A binder for this site on a putative endonuclease from Bacteroidota faced a mixed chemical problem. A helix and neighbouring strands offered valine and isoleucine side chains for burial, but among them lay acidic and basic groups that needed either water or a polar partner.

Target sequence: MKLFYVYIVECSDKSYYTGFTSNLDKRIVEHNVGTHDNAYTLKRRPVILKWTEQFTDLNPAIAVEKQIKGWSHKKKRHL

Starting nanobody: QVQLVESGGGLVQAGGSLRLSCAASGRTSSIFLMGWFRQAPGKERDIVAAILLGNGIIYYADSVKGRFTISRDNAKNTVYLQMNSLKPEDTAVYYCNAAYQDPSKDKPADSWGQGTQVTVSS

Predicted complex (target, then binder):
Amino acid sequence: MKLFYVYIVECSDKSYYTGFTSNLDKRIVEHNVGTHDNAYTLKRRPVILKWTEQFTDLNPAIAVEKQIKGWSHKKKRHL
Amino acid sequence: QVQLVESGGGLVQAGGSLRLSCAASGRTSSIFLMGWFRQAPGKERDIVAAILLGNGIIYYADSVKGRFTISRDNAKNTVYLQMNSLKPEDTAVYYCNAAYQDPSKDKPADSWGQGTQVTVSS
Repeated sequence: MKLFYVYIVECSDKSYYTGFTSNLDKRIVEHNVGTHDNAYTLKRRPVILKWTEQFTDLNPAIAVEKQIKGWSHKKKRHL
Repeated sequence: QVQLVESGGGLVQAGGSLRLSCAASGRTSSIFLMGWFRQAPGKERDIVAAILLGNGIIYYADSVKGRFTISRDNAKNTVYLQMNSLKPEDTAVYYCNAAYQDPSKDKPADSWGQGTQVTVSS
């Protein structure tokens, strides 16, 4: 059974980044060591996991990621 | 604040081994990730290995897989890098990095060690 994660990290400038992955722990390490190809988090390391939700189906995970990416900084902080 | 002190660098022949240590002090309880980076002359600082302290997940750069091992001593807030089968291309300054939640600033932050030179002669 394949699992999917939607997540929010807090960056060193107190901003938030929303992402999607099938391997959450690996992705958090990649953000911090600089091997994830993402200009936003690369420039704002270190990053720390603040919120995540696990899914068994791809489509609900994608929908939640898109919804959260549209949220303001204030709304993400209150999660 | 977190302070880091590296040790164990030096000069070694190709095929040899070295063990680097990084001791963390200060507010170490909030450290969530520790790792080793290296910088060769004229190059950017690159990841070597990292360990996620909560669950022990380890990352290795492809160039060191099977030759280098990162480990930690939980009781001493110390991480190690065992470097075997060393090659001249491993020559670099090796830096320890620790990422932590800074309680005074309520944000993620990191600290770097001073670096330790590793020189591998052919």

Residues were numbered sequentially along each chain, without an antibody scheme. All structures and effects came from a predictive model's assessment of the interface, and none was measured. Each mutant was compared with the template, the best design up to that point.

## Q101M in CDR3

With Q101M, the predicted verdict for binding was little change. Glutamine had only grazed target E10 and I48, whereas methionine rested on I48. Binder F32 also reached target V47, and binder P108 reached target S12, but these additions brought no clear advantage. The starting design remained the template.

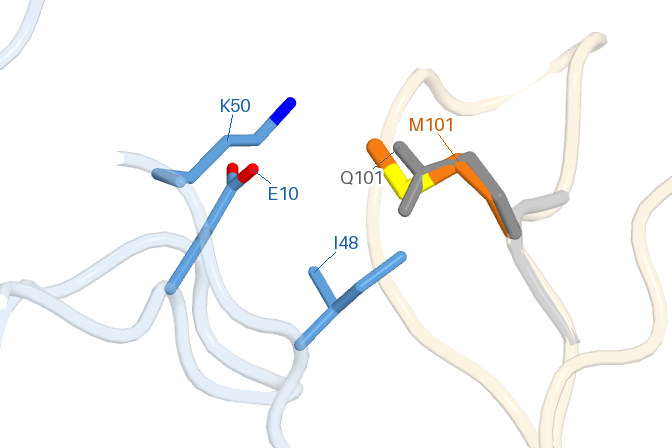
Q101M beside target E10, I48 and K50, with the old side chain gray, the new one orange and target residues blue. Dashes in these pictures mark polar contacts in a single prediction; the discussion ignores those that don't recur across predictions.

## A50K in CDR2

A50K gave a much looser predicted binder, for which no reliable pose emerged. Alanine had sat at the edge of contact with target V29 and V33. A long, charged lysine probably had neither room nor a partner there, and it was discarded.

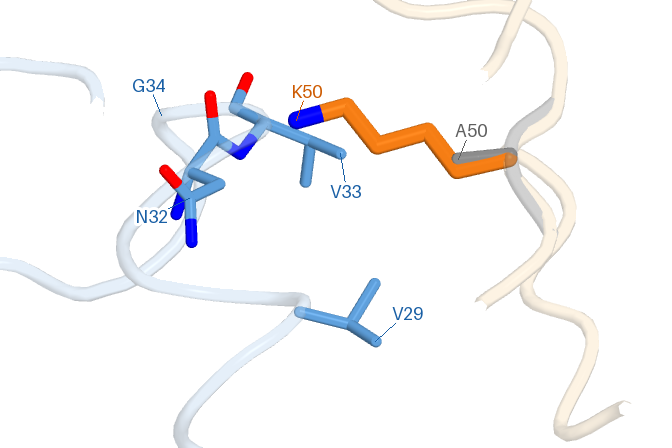
A50K laid onto the earlier pose, near target V29, N32, V33 and G34.

## I57F in CDR2

I57F was predicted to benefit binding. Isoleucine had packed against target D25 alone, while phenylalanine spanned D25, K26 and V29, its broad ring presumably covering more of the helix. Binder Y59 exchanged packing on target T35 for a hydrogen bond, and binder F32 and P108 reached target V47 and S12, respectively. This mutant became the template.

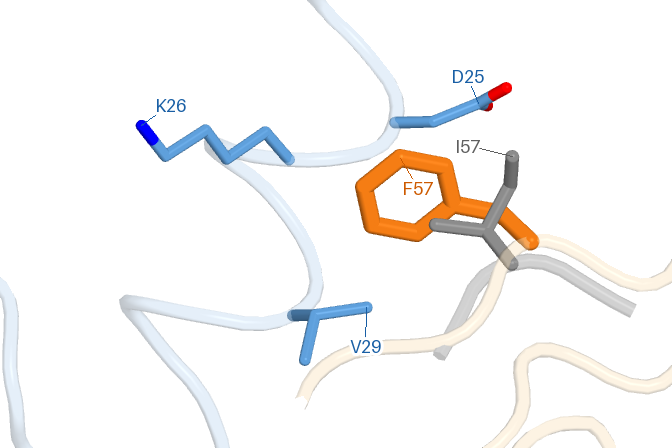
I57F with target D25, K26 and V29.

## L33R in CDR1

L33R made for a far worse binder in the model, which could not place it with confidence. Leucine had lain against target N32. Arginine probably brought too much length and charge into a largely nonpolar neighbourhood, so leucine stayed.

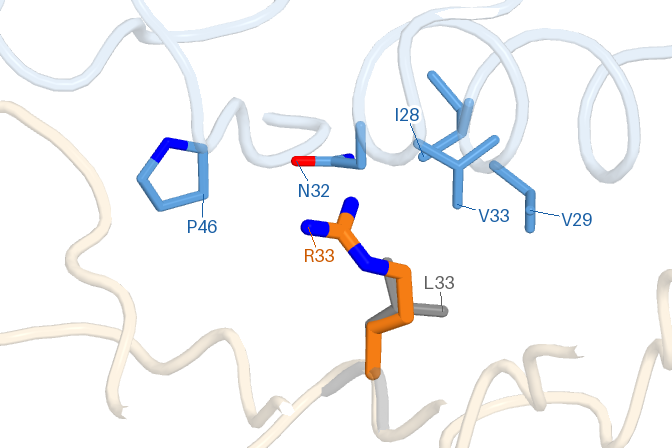
L33R superimposed on the earlier pose, among target I28, V29, N32, V33 and P46.

## N55T in CDR2

When N55T was introduced, computed binding stayed about level. Threonine preserved the hydrogen bond to target D25 and added packing against it. Its hydroxyl apparently served as well as the amide, and the template was unchanged.

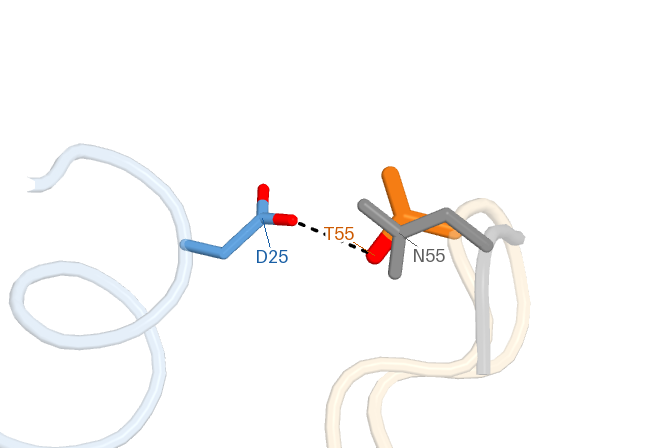
N55T next to target D25.

## A50I in CDR2

The A50I mutant was predicted to bind more loosely than the template. Isoleucine pressed against target V29 and V33, which alanine had only brushed, but binder Y59 lost its hydrogen bond to target T35. Together with the lysine result, this suggested a space too tight even for nonpolar bulk. Alanine was retained.

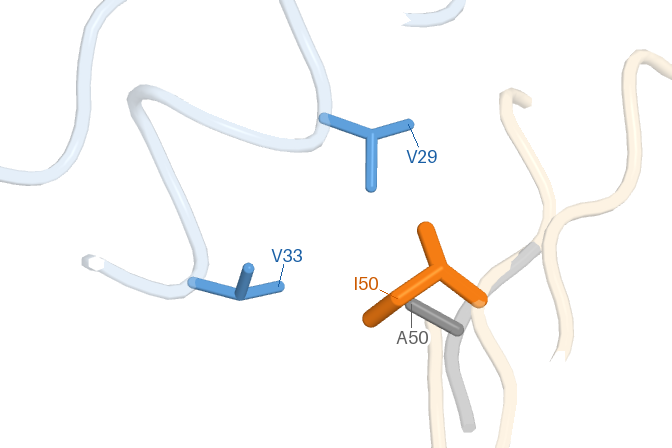
A50I facing target V29 and V33.

## N55F in CDR2

N55F was computed to be detrimental. Phenylalanine scarcely met target D25 and could not donate the hydrogen bond that asparagine and threonine had supplied. That loss was the likely cost, and the replacement was dropped.

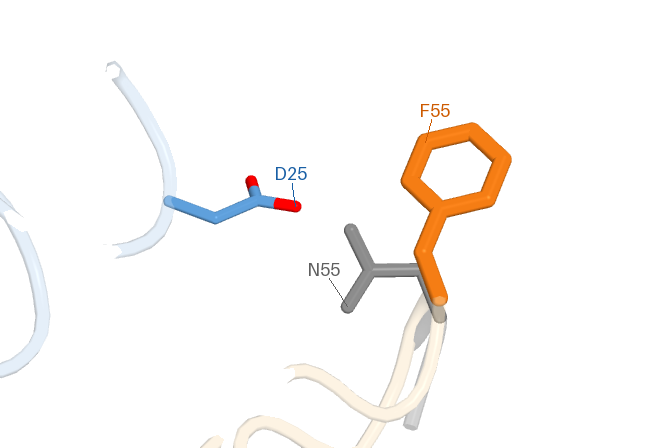
N55F near target D25.

## D106S in CDR3

D106S left the binder essentially unchanged in predicted affinity. The backbone hydrogen bond to target K14 gave way to glancing contact with target E10 and K14, while binder Q101 settled on target I48. Neither that bond nor the charge seemed essential, and the template stood.

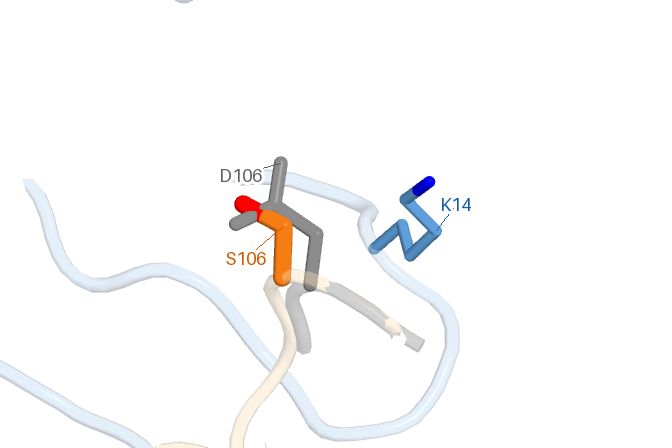
D106S alongside target K14.

## F57L in CDR2

With F57L, the forecast was a large impairment. Leucine held target D25 but gave up K26 and V29. The hydrogen bond from binder Y59 to target T35 also vanished, as did the contact of binder F32 with target V47. Hydrophobicity without the ring's breadth appeared insufficient, and phenylalanine was kept.

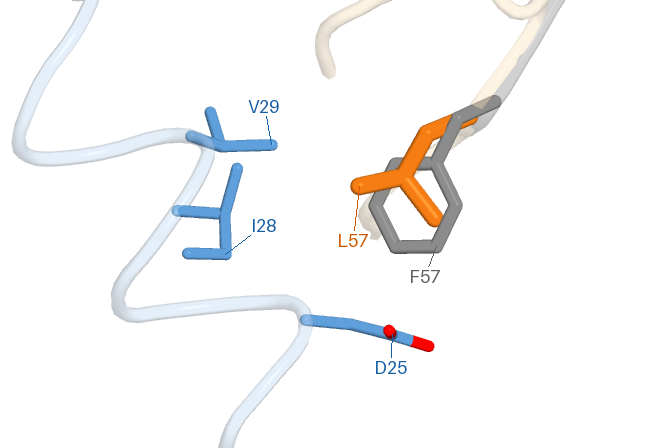
F57L with target D25, I28 and V29, the old binder laid onto the new pose.

## D110V in CDR3

D110V produced a weaker binder in the prediction and was set aside. Valine lay on target P46 just as aspartate had, but binder K107 lost its hydrogen bond to the backbone of target S12. The branched, nonpolar side chain may have disturbed the loop.

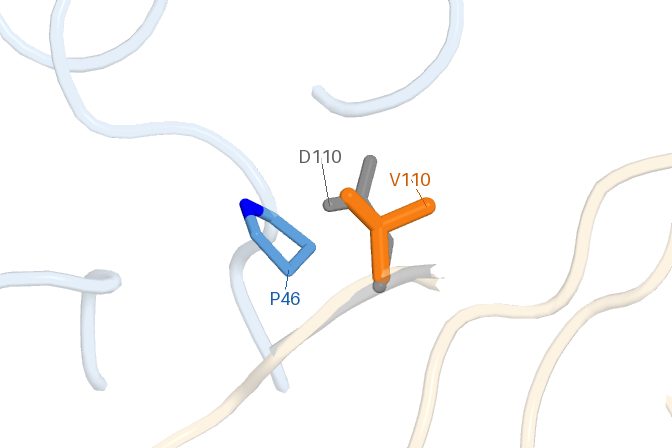
D110V against target P46.

## P108I in CDR3

P108I was predicted to be severely detrimental. Proline had nestled among target E10, C11, S12, P46 and I48, whereas isoleucine met target R45 in a different binding pose. The compact ring, which also restrains the backbone, probably fitted the loop to this patch. Proline remained.

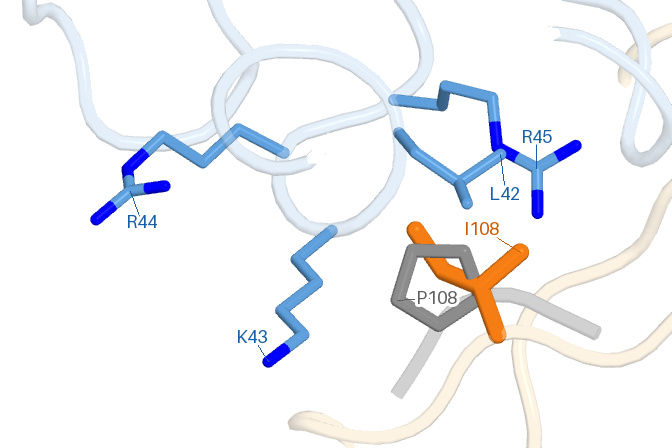
P108I with target L42, K43, R44 and R45, the old binder overlaid on the new pose.

## D110S in CDR3

D110S made for an equivalent binder in the model and was not adopted. Serine maintained the contact with target P46, and the rest of the interface held. The negative charge thus seemed dispensable, which pointed to valine's shape or nonpolar character as its liability.

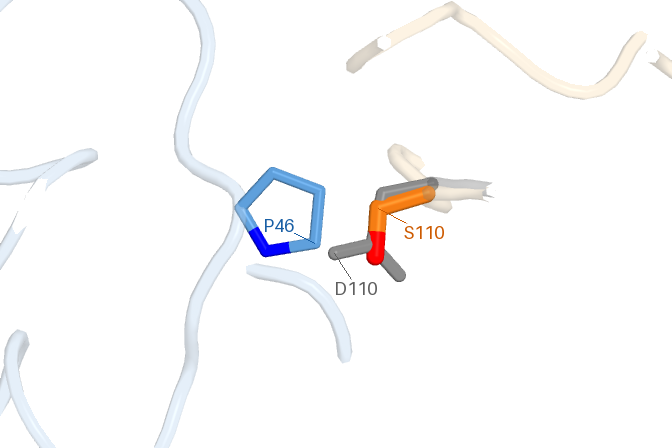
D110S beside target P46.

## F57Y in CDR2

On introducing F57Y, no real change in binding was predicted. Tyrosine covered target D25, K26 and V29 as phenylalanine had, and its hydroxyl found no hydrogen-bond partner on the target. The shared ring appeared to be what mattered, and the template kept phenylalanine.

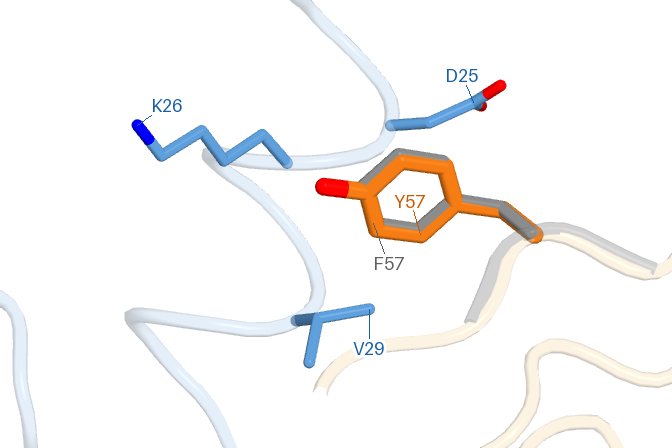
F57Y over target D25, K26 and V29.

## D106E in CDR3

The D106E mutant was expected to bind about as tightly as the template. Like serine, glutamate lost the backbone hydrogen bond to target K14 and merely skimmed target E10 and K14. The longer acid formed no salt bridge, and aspartate stayed.

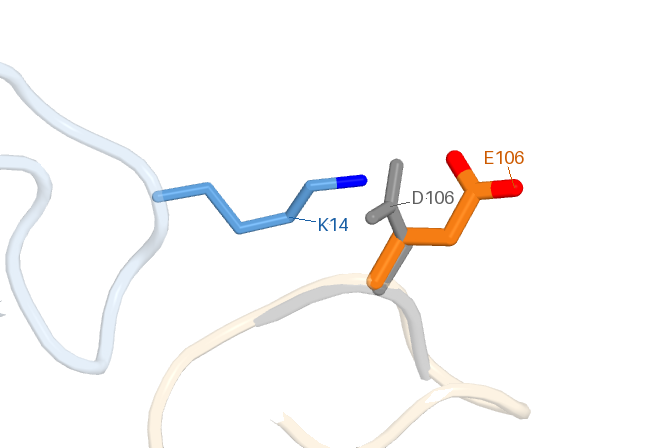
D106E near target K14.

## A99V in CDR3

A99V was predicted to favor binding. Alanine had contacted only target P46, while valine reached I48 as well, plausibly filling a small nonpolar gap. Binder F32 moved from target V47 to I28 and L49, and binder Q101 gained a hydrogen bond to target E10. This mutant, which also carried I57F, became the template.

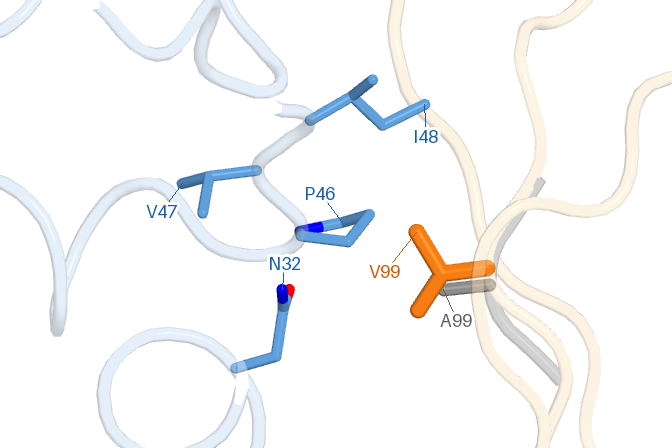
A99V among target N32, P46, V47 and I48.

## N55S in CDR2

N55S made for much the same binder by computation. Serine kept the hydrogen bond to target D25, again suggesting that a small donor sufficed. The template was left as it was.

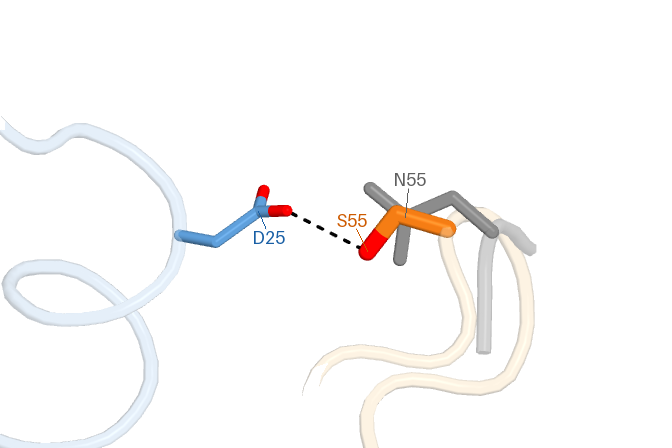
N55S facing target D25.

## P108Y in CDR3

With P108Y, the predicted verdict was a steep decline. Tyrosine abandoned proline's patch for target K43 and R45, hydrogen bonding to the R45 backbone. Binder F32 lost target I28 and L49, and binder V99 lost target I48. As with isoleucine, a larger residue apparently could not take proline's seat, and it was rejected.

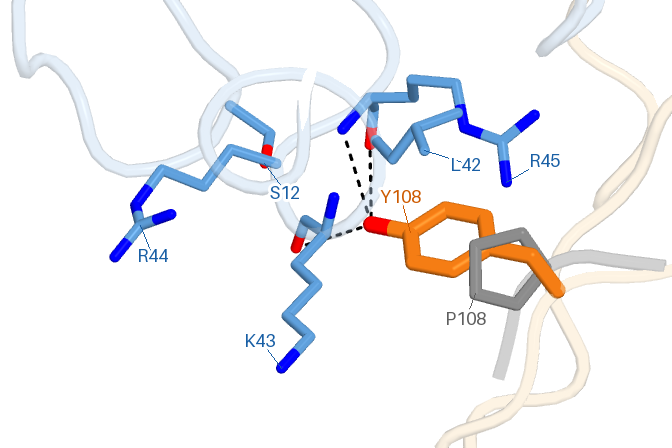
P108Y with target S12, L42, K43, R44 and R45, the old binder superimposed on the new pose.

## What the target asked of a binder

The best design was I57F+A99V, with a confidently modelled interface and far better predicted binding than the starting nanobody.

Final sequence: QVQLVESGGGLVQAGGSLRLSCAASGRTSSIFLMGWFRQAPGKERDIVAAILLGNGFIYYADSVKGRFTISRDNAKNTVYLQMNSLKPEDTAVYYCNAVYQDPSKDKPADSWGQGTQVTVSS

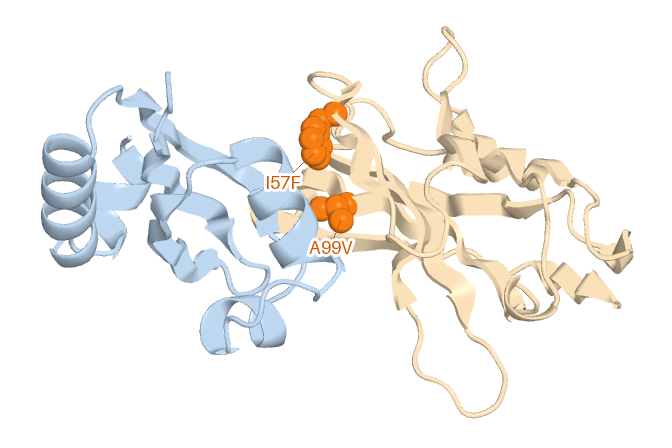
The final complex, with the target pale blue, the binder pale orange and the I57F and A99V side chains as orange spheres.

On the target helix, the predictions favored an aromatic ring at binder position 57, spanning target D25, K26 and V29, and a small hydrogen-bond donor at binder 55 for target D25. They also favored keeping alanine at binder 50 and leucine at binder 33. Binder L52, F37 and I47 added packing on the helix and Y59 bonded to target T35, although these positions were never varied.

Around target P46 and I48, the predictions favored proline at binder 108 and valine at binder 99, with binder F32 completing the nonpolar cluster. Binder 101 and 106 tolerated the replacements tried, and binder 110 accepted either aspartate or serine.

The choices to avoid, by these predictions, were long cationic side chains at binder 33 and 50, added bulk at 50, an aromatic ring at 55, an aliphatic residue at 57, valine at 110 and larger substitutes for P108. Extra nonpolar surface appeared to help only where it fitted without displacing neighbouring hydrogen bonds.